# Mutations in a minibinder against an AraC effector-binding domain

The starting design was a 76-residue helical minibinder that lay with its second and third helices against the target, an AraC effector-binding domain-containing protein from Chitinophagaceae. Every structure here was predicted, and every statement about binding was inferred from those models rather than measured.

Target sequence: MNIKTYPPLTVLSSIHQTTIAELQKFGPVMAELYAEAGRKSFINGPLHWIYYGMDGNPDTVFTLEIAIPVRKAFLSSRFRVKELDFFKAITFPHEGPWEQLPGSHAQIMERLAENHIPVTNECREVFLNINFAEPEKNMTEIQIGVSPGKTQNRPNARKRLLPVYI

Starting binder: SQKEKILEILEKLKELAKERGFNSLANAFEFAYHFVKKNPLDEFVKDFAFGFAEFLGAFDKEGRKLFEELVKVIKE

Computed backbone of the complex, before any changes:
Amino acid sequence: MNIKTYPPLTVLSSIHQTTIAELQKFGPVMAELYAEAGRKSFINGPLHWIYYGMDGNPDTVFTLEIAIPVRKAFLSSRFRVKELDFFKAITFPHEGPWEQLPGSHAQIMERLAENHIPVTNECREVFLNINFAEPEKNMTEIQIGVSPGKTQNRPNARKRLLPVYI
Amino acid sequence: SQKEKILEILEKLKELAKERGFNSLANAFEFAYHFVKKNPLDEFVKDFAFGFAEFLGAFDKEGRKLFEELVKVIKE
Repeated sequence: MNIKTYPPLTVLSSIHQTTIAELQKFGPVMAELYAEAGRKSFINGPLHWIYYGMDGNPDTVFTLEIAIPVRKAFLSSRFRVKELDFFKAITFPHEGPWEQLPGSHAQIMERLAENHIPVTNECREVFLNINFAEPEKNMTEIQIGVSPGKTQNRPNARKRLLPVYI
Repeated sequence: SQKEKILEILEKLKELAKERGFNSLANAFEFAYHFVKKNPLDEFVKDFAFGFAEFLGAFDKEGRKLFEELVKVIKE
């Protein structure tokens, strides 16, 4: 298991309270974020979907932050420009269709629980390579927050389809 | 059609971004391609396709030519 500390990132972000079933509805938000980033600054890294308090339960309301790294700060009336802090995480590659991401999350959480790794409530999906025509070529990095001090226990996620933007 | 021409230019912009090592921008063009393909052409969809192309064109001469071509197609 590979623990890494990710440096701070300046991002254009949108924050939402949502459920797993509603994740597929954020395509238009992503389009607006990309358009704003293109008009105001240039994109400086991969798309991030950041989950706070997601536990795989379809009834759980959690926080979703959709964030696009940008080169420099600017003012936005629709979105927040902010700095994501240092993020200490265990990282797992996911190659293939996004529909398989829930299964990967479930396996990861089971493995971390078996190894007694304390996790935080924050995880990130970092979309390193996106290919809609050939989803098997998608590369998504799953980052599970870890903490030396406190943990928020995360139940093993059952298989769930994570949304595909669009 | 206009949509087909826009999609062709977006594909070229994606490949150019890959060649230049701008992988995150290539992903943005891939997303733009998909969004344009799935939606009726309106002013927002056209503006969405522009944002990524204008961004690349600010830093790359070949990207600038593709952006100018995209502008011409959208004004048709």

On binder helix 2, Ser24, Asn27 and Glu30 hydrogen-bonded to the backbone of the target, at Gly45 and along the stretch from Phe127 to Phe132. Binder Ala28, Phe31 and Phe35 met a target helix bearing Met30, Ala31 and Tyr34, while binder His34 rested on target Phe132. From helix 3, Phe44, Phe48 and Phe52 covered more of that target helix, and Phe55 reached Phe42 in the target loop that followed it.

All mutations below are in the binder. Each mutant was compared with the parent sequence, meaning the best design at that point.

## p.Phe59Glu

When p.Phe59Glu was introduced, the predicted complex was about as tight as before. This helix 3 position made no lasting contact with the target as either an aromatic ring or a carboxylate, so there was apparently little to gain or lose. The starting design remained the parent sequence.

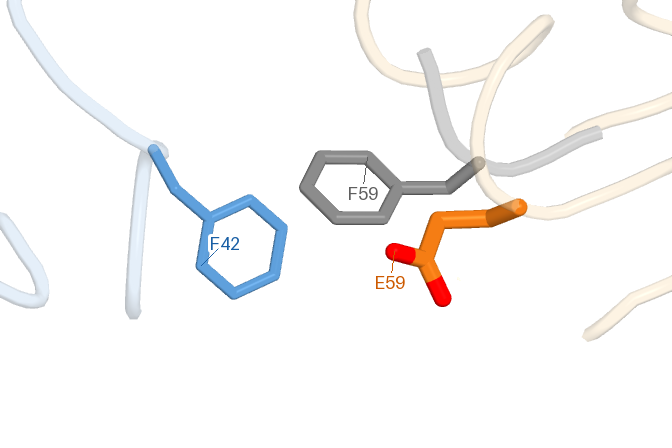
Close-up of p.Phe59Glu, with the old side chain in gray, the new one in orange and target Phe42 in blue. Dashes in these pictures mark polar contacts in a single prediction; the text counts only contacts that most of the models share.

## p.Ala58Lys

In terms of predicted binding, p.Ala58Lys was an improvement over the parent sequence. It replaced a methyl group on helix 3 with a long, positively charged side chain. Neither residue touched the target consistently, so the contacts did not explain the gain. Lys58 was carried forward.

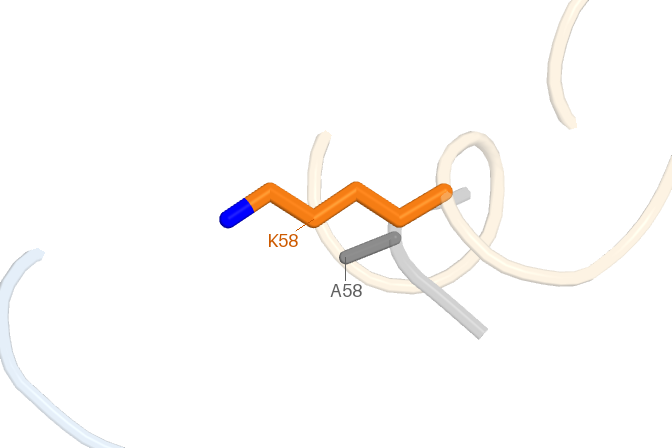
Close-up of p.Ala58Lys, with no target residue near enough to be drawn.

## p.Phe55Asn

Compared with the parent sequence, p.Phe55Asn produced tighter modelled binding. The old ring on helix 3 had simply leaned on target Phe42. Asparagine kept that contact and added hydrogen bonds to the backbone of target Gly38 and Ser41, while binder Phe22 also came to rest on Phe42. The end of a helix exposes backbone polar groups, which probably suited an amide better than a phenyl ring. Asn55 was kept.

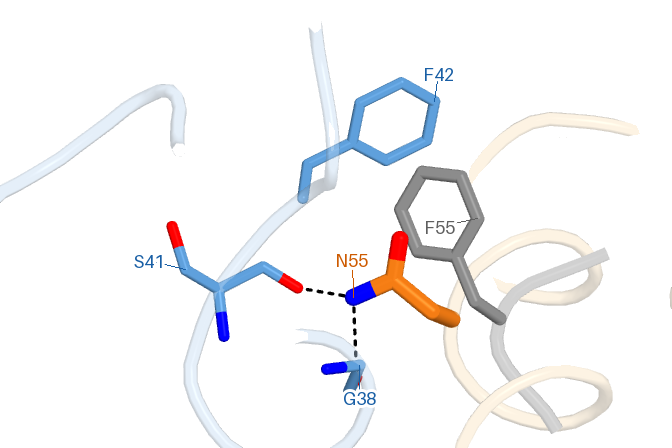
The p.Phe55Asn site with target Gly38, Ser41 and Phe42.

## p.Phe59Glu alongside Asn55 and Lys58

Taken on its own against the updated parent sequence, p.Phe59Glu was predicted to favor binding. Binder Phe59 now lay against target Phe42. Glutamate preserved that contact and formed a salt bridge with target Arg71, although binder Phe48 lost touch with target Tyr34.

The same mutation had been neutral earlier, so the intervening changes had probably brought this position within reach of the arginine. A mutation's value can depend on its neighbors. Glu59 joined the parent sequence.

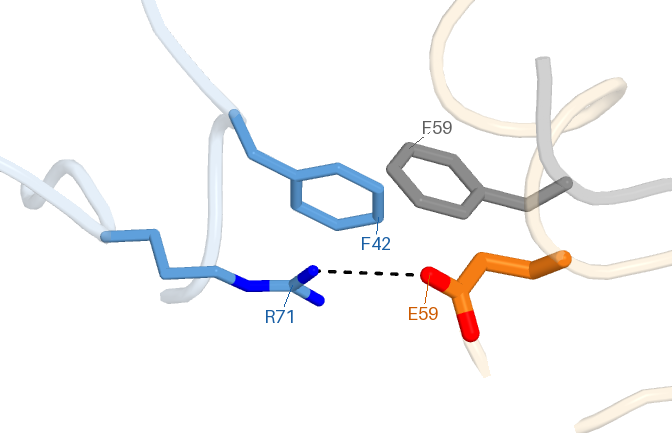
The p.Phe59Glu site with target Phe42 and Arg71.

## p.Phe50Glu

In the p.Phe50Glu mutant, the binder's computed hold on the target was weaker. Both residues at this helix 3 position only grazed target Arg39, so the new negative charge earned no salt bridge. Elsewhere, binder Leu25 gained contact with target Ile43, and binder Lys58 bonded to the backbone of Arg39. These contacts did not account for the loss. The mutant was set aside.

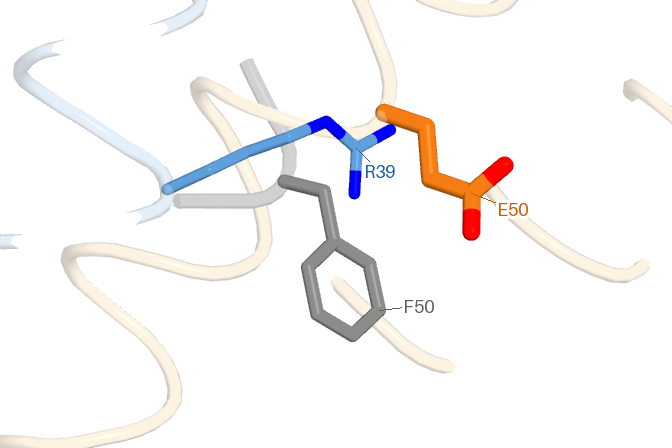
Close-up of p.Phe50Glu with target Arg39.

## p.Phe50Glu + p.Phe52Ile

The binder with p.Phe50Glu + p.Phe52Ile was expected to bind more avidly than the parent sequence. Glu50 still only brushed target Arg39. On the same helix, Phe52 had touched target Tyr34, Gly38 and Ile43, whereas the smaller isoleucine touched only Tyr34. Binder Leu25 reached target Ile43 and binder Phe35 reached target Gly27 and Pro28, though binder Asn55 lost its bond to target Ser41.

Because p.Phe50Glu alone had been unfavorable, the gain pointed to p.Phe52Ile. Less bulk there may have let the helices settle more snugly on the target. Both mutations were carried forward.

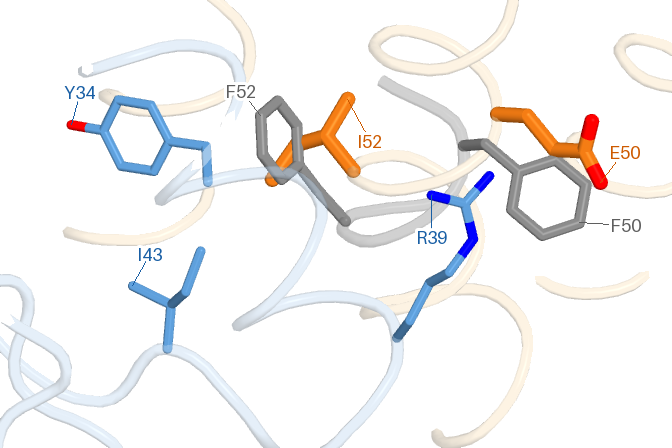
Close-up of p.Phe50Glu + p.Phe52Ile, with the old binder laid onto the new pose, showing target Tyr34, Arg39 and Ile43.

## p.Asn27Tyr + p.Glu50Met

When p.Asn27Tyr + p.Glu50Met was introduced, modelled binding was essentially no different. On helix 2, Asn27 had hydrogen-bonded to the backbone of target Leu128 and Ile130. Tyrosine instead lay along target Leu128, Asn129 and Ile130 and bonded to Asn129, perhaps an even trade. Met50, like the glutamate, hardly met target Arg39. Neither mutation was kept.

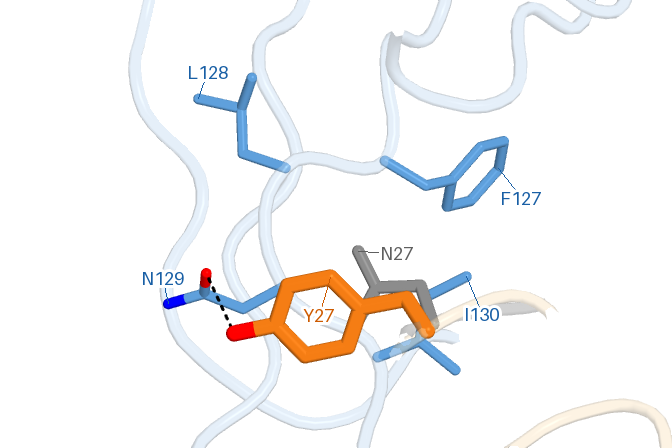
The p.Asn27Tyr site with target Phe127, Leu128, Asn129 and Ile130.

## p.Asn27Ser + p.Asn55Tyr

For predicted binding, p.Asn27Ser + p.Asn55Tyr was a step backward from the parent sequence. The shorter Ser27 held on to target Ile130 but lost Leu128 and Asn129. Tyr55 still rested on target Gly38 and Phe42, but without the hydrogen bonds Asn55 had made to Gly38 and Ile43. Binder Leu25 also left target Phe42 and Ile43, and binder Lys58 lost its bond to target Ser41.

A ring at position 55 may again have fitted this loop poorly, but the effects of the two mutations could not be separated. Both were dropped.

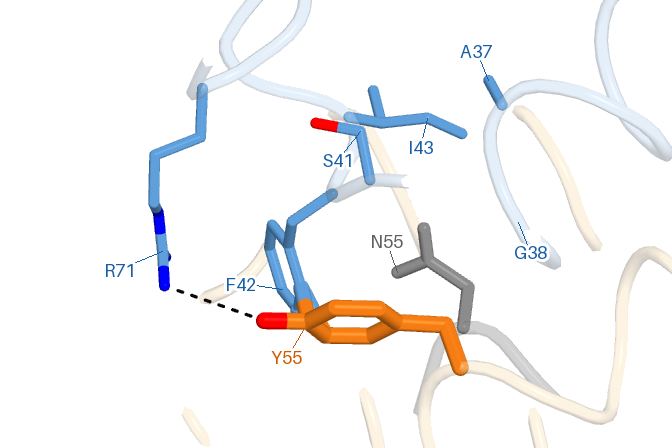
The p.Asn55Tyr site with target residues including Gly38, Ser41, Phe42 and Ile43.

## p.Phe48Tyr

Set against the parent sequence, p.Phe48Tyr produced roughly equivalent computed binding. With its added hydroxyl, this helix 3 ring kept target Ala31 and also reached target Tyr34, while binder Phe31 lost contact with Ala31. The two changes may have offset each other. Phe48 stayed.

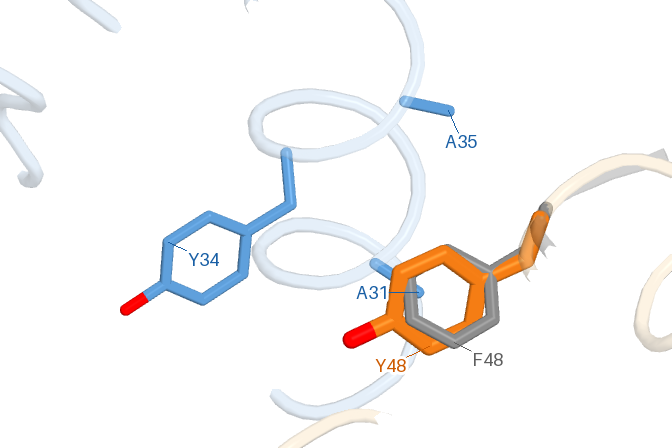
Close-up of p.Phe48Tyr with target Ala31, Tyr34 and Ala35.

## p.Lys58Tyr

By itself, p.Lys58Tyr appeared binding-neutral in the prediction. Lys58 by now hydrogen-bonded to the backbone of target Gly38, Arg39 and Ser41. Tyrosine kept only the Arg39 bond but laid its ring against Arg39 and Phe42. Binder Asn55 rearranged to bond with the target backbone at Ala37, Gly38 and Ser41, while binder Glu54 lost its salt bridge to Arg39. Gains and losses seemed to balance, and Lys58 was retained.

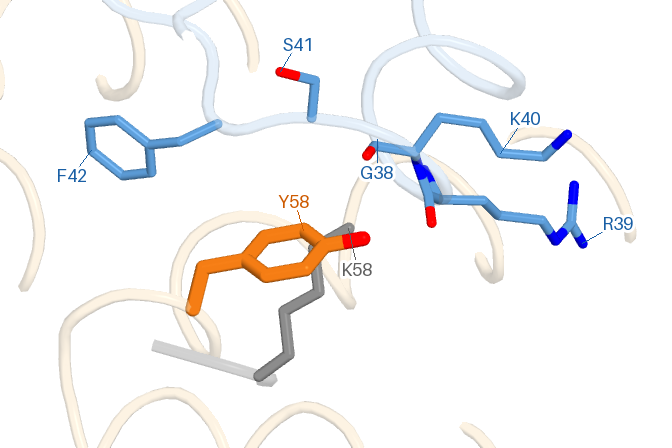
Close-up of p.Lys58Tyr with target Gly38 through Phe42.

## p.Lys58Gln

In the p.Lys58Gln mutant, the binder's predicted grip on the target was about unchanged. The neutral amide bonded to the backbone of target Arg39 but not to Gly38 or Ser41. This suggested that neither lysine's charge nor its full set of hydrogen bonds was essential. The parent sequence stood.

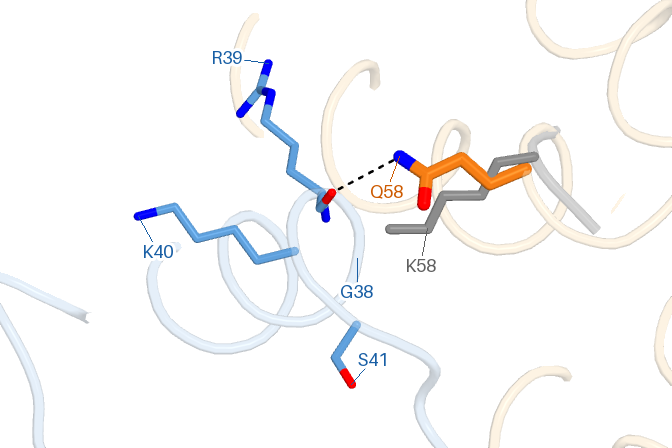
Close-up of p.Lys58Gln with target Gly38 through Ser41.

## p.Ser24Trp

The binder with p.Ser24Trp was expected to bind about as avidly as the parent sequence. On helix 2, Ser24 had touched target Gly45 and bonded to its backbone. Tryptophan gave up the bond and spread over target Asn44, Gly45, Pro46 and Leu128, with the broader packing perhaps making up the difference. It was not adopted.

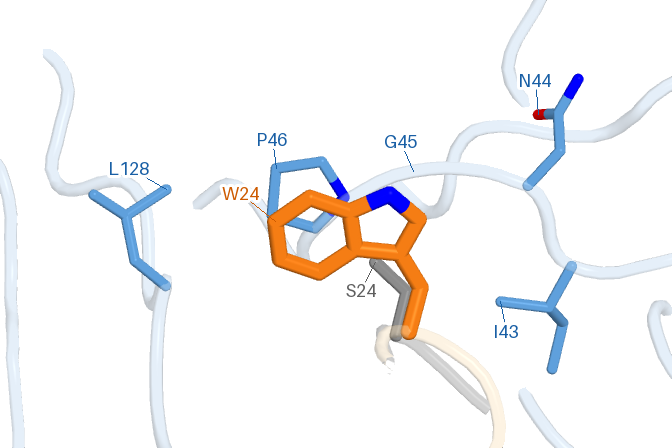
The p.Ser24Trp site with target Ile43 through Pro46 and Leu128.

## p.Ser24Asn

When p.Ser24Asn was introduced, the modelled complex was neither clearly tighter nor weaker. Asparagine sat against target Gly45 and Pro46 without reproducing serine's hydrogen bond. That bond therefore looked dispensable even without a large ring to compensate. Ser24 remained.

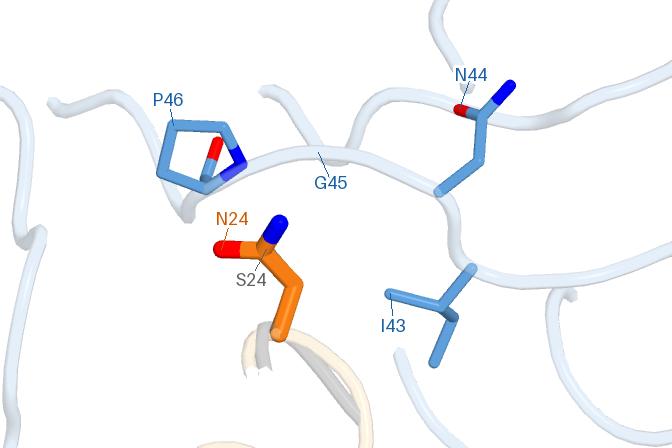
The p.Ser24Asn site with target Ile43 through Pro46.

## p.Asn27Met

In terms of computed binding, p.Asn27Met was neither a gain nor a loss. Methionine preserved the packing against target Asn129 and Ile130, but had no amide to bond with the backbone of Leu128 and Ile130. Covering this surface may have been enough, since exposed hydrogen bonds compete with water and often add little. Asn27 stayed.

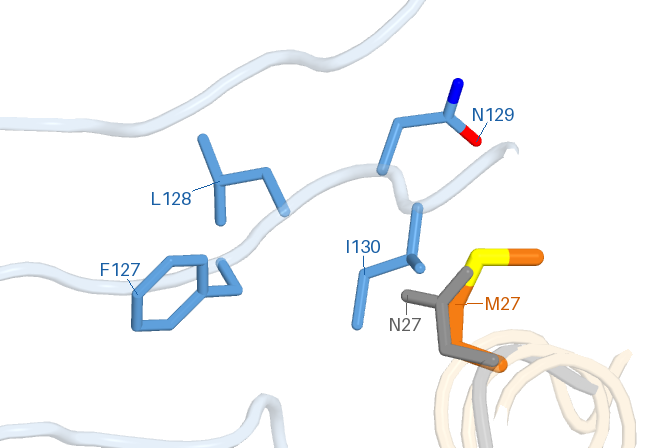
Close-up of p.Asn27Met with target Phe127 through Ile130.

## p.Glu30Asp

Relative to the parent sequence, p.Glu30Asp gave comparable predicted binding. Shortened by one methylene, this helix 2 residue no longer lay against target Ile130 or Phe132, but it still touched Asn131 and bonded to the Phe132 backbone. The extra reach apparently mattered little. Glu30 was retained.

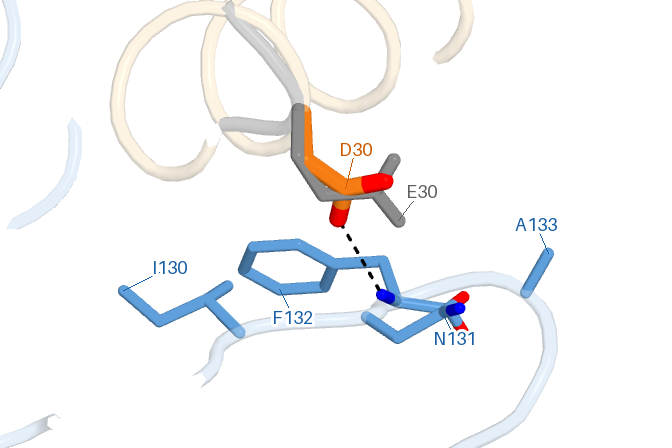
Close-up of p.Glu30Asp with target Ile130 through Ala133.

## p.Ser24Asp + p.Asn55Ser

Taken as a pair, p.Ser24Asp + p.Asn55Ser appeared neutral for modelled binding. Asp24 touched target Gly45 and Pro46 without serine's hydrogen bond. Ser55 kept the packing and the backbone-to-backbone bond with target Gly38, but lost Phe42 and Ile43. A small polar residue thus seemed acceptable at position 55, though neither mutation was tested alone. Neither was carried forward.

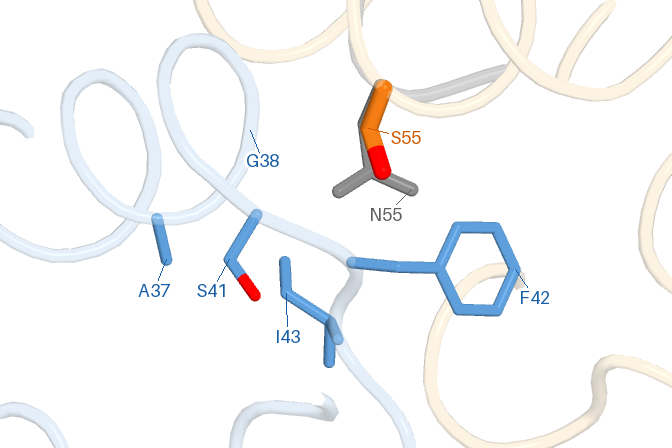
The p.Asn55Ser site with target Ala37, Gly38, Ser41, Phe42 and Ile43.

## p.His34Ser + p.Ile52Tyr

In the p.His34Ser + p.Ile52Tyr mutant, the binder's predicted hold was far weaker. Binder Ser34 on helix 2 still touched target Phe132, and binder Tyr52 still touched target Tyr34. Farther away, binder Phe35 and Phe44 lost target Gly27 and Pro28, respectively, binder Phe48 gained target Ala35, and binder Asn55 changed how it bonded to target Gly38.

Restoring a ring at position 52 may have undone the seating that isoleucine allowed. However, serine also offered Phe132 less surface than histidine, so either mutation could have been responsible. Both were discarded.

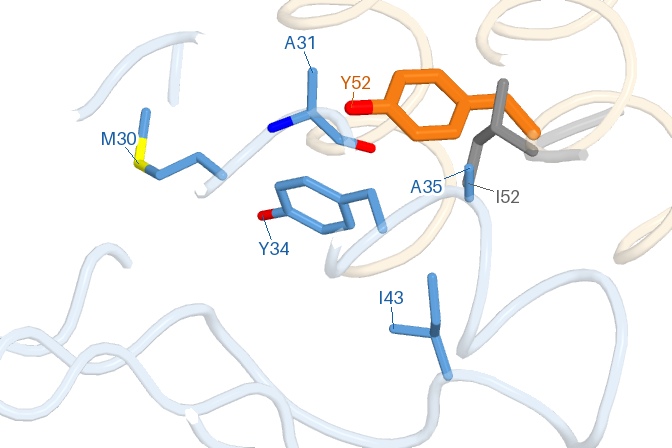
The p.Ile52Tyr site with target Met30, Ala31, Tyr34, Ala35 and Ile43.

## The resulting design

The best design overall carried p.Phe50Glu + p.Phe52Ile + p.Phe55Asn + p.Ala58Lys + p.Phe59Glu, all on helix 3. It was predicted to bind far better than the starting design, and its interface was modelled with confidence.

Final binder: SQKEKILEILEKLKELAKERGFNSLANAFEFAYHFVKKNPLDEFVKDFAEGIAENLGKEDKEGRKLFEELVKVIKE

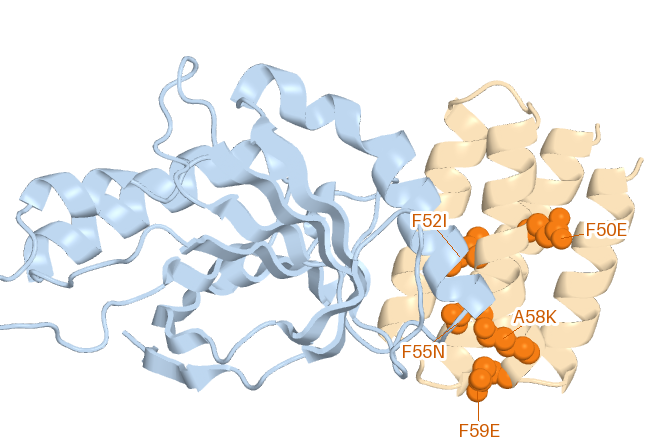
The whole final complex, with the target in pale blue, the binder in pale orange and the side chains that differ from the start as orange spheres.

## What this target wants from a binder

The predictions favored a hydrophobic center, with binder Ala28, Phe31, Phe35, Phe44, Phe48 and Ile52 covering the target helix from Gly27 to Tyr34. Position 52 did best with a branched aliphatic side chain, while position 48 accepted phenylalanine or tyrosine. On the flanks, binder Phe22 and Leu25 met target Phe42, and binder His34 met target Phe132.

Where the target helix gave way to a loop, the models favored polar partners: a small one at binder position 55, a longer hydrogen-bond donor such as lysine, glutamine or tyrosine at 58, and glutamate at 59 once it could reach target Arg71. Binder Asp47 and Glu54 paired with target Arg39. Binder positions 24 and 27 tolerated varied side chains, and position 30 accepted either acid.

The predictions argued against aromatic rings at binder positions 52 and 55, although the evidence on tyrosine came only from double mutants. They also disfavored glutamate at 50 without the accompanying Ile52, and gave reason for caution about shrinking His34.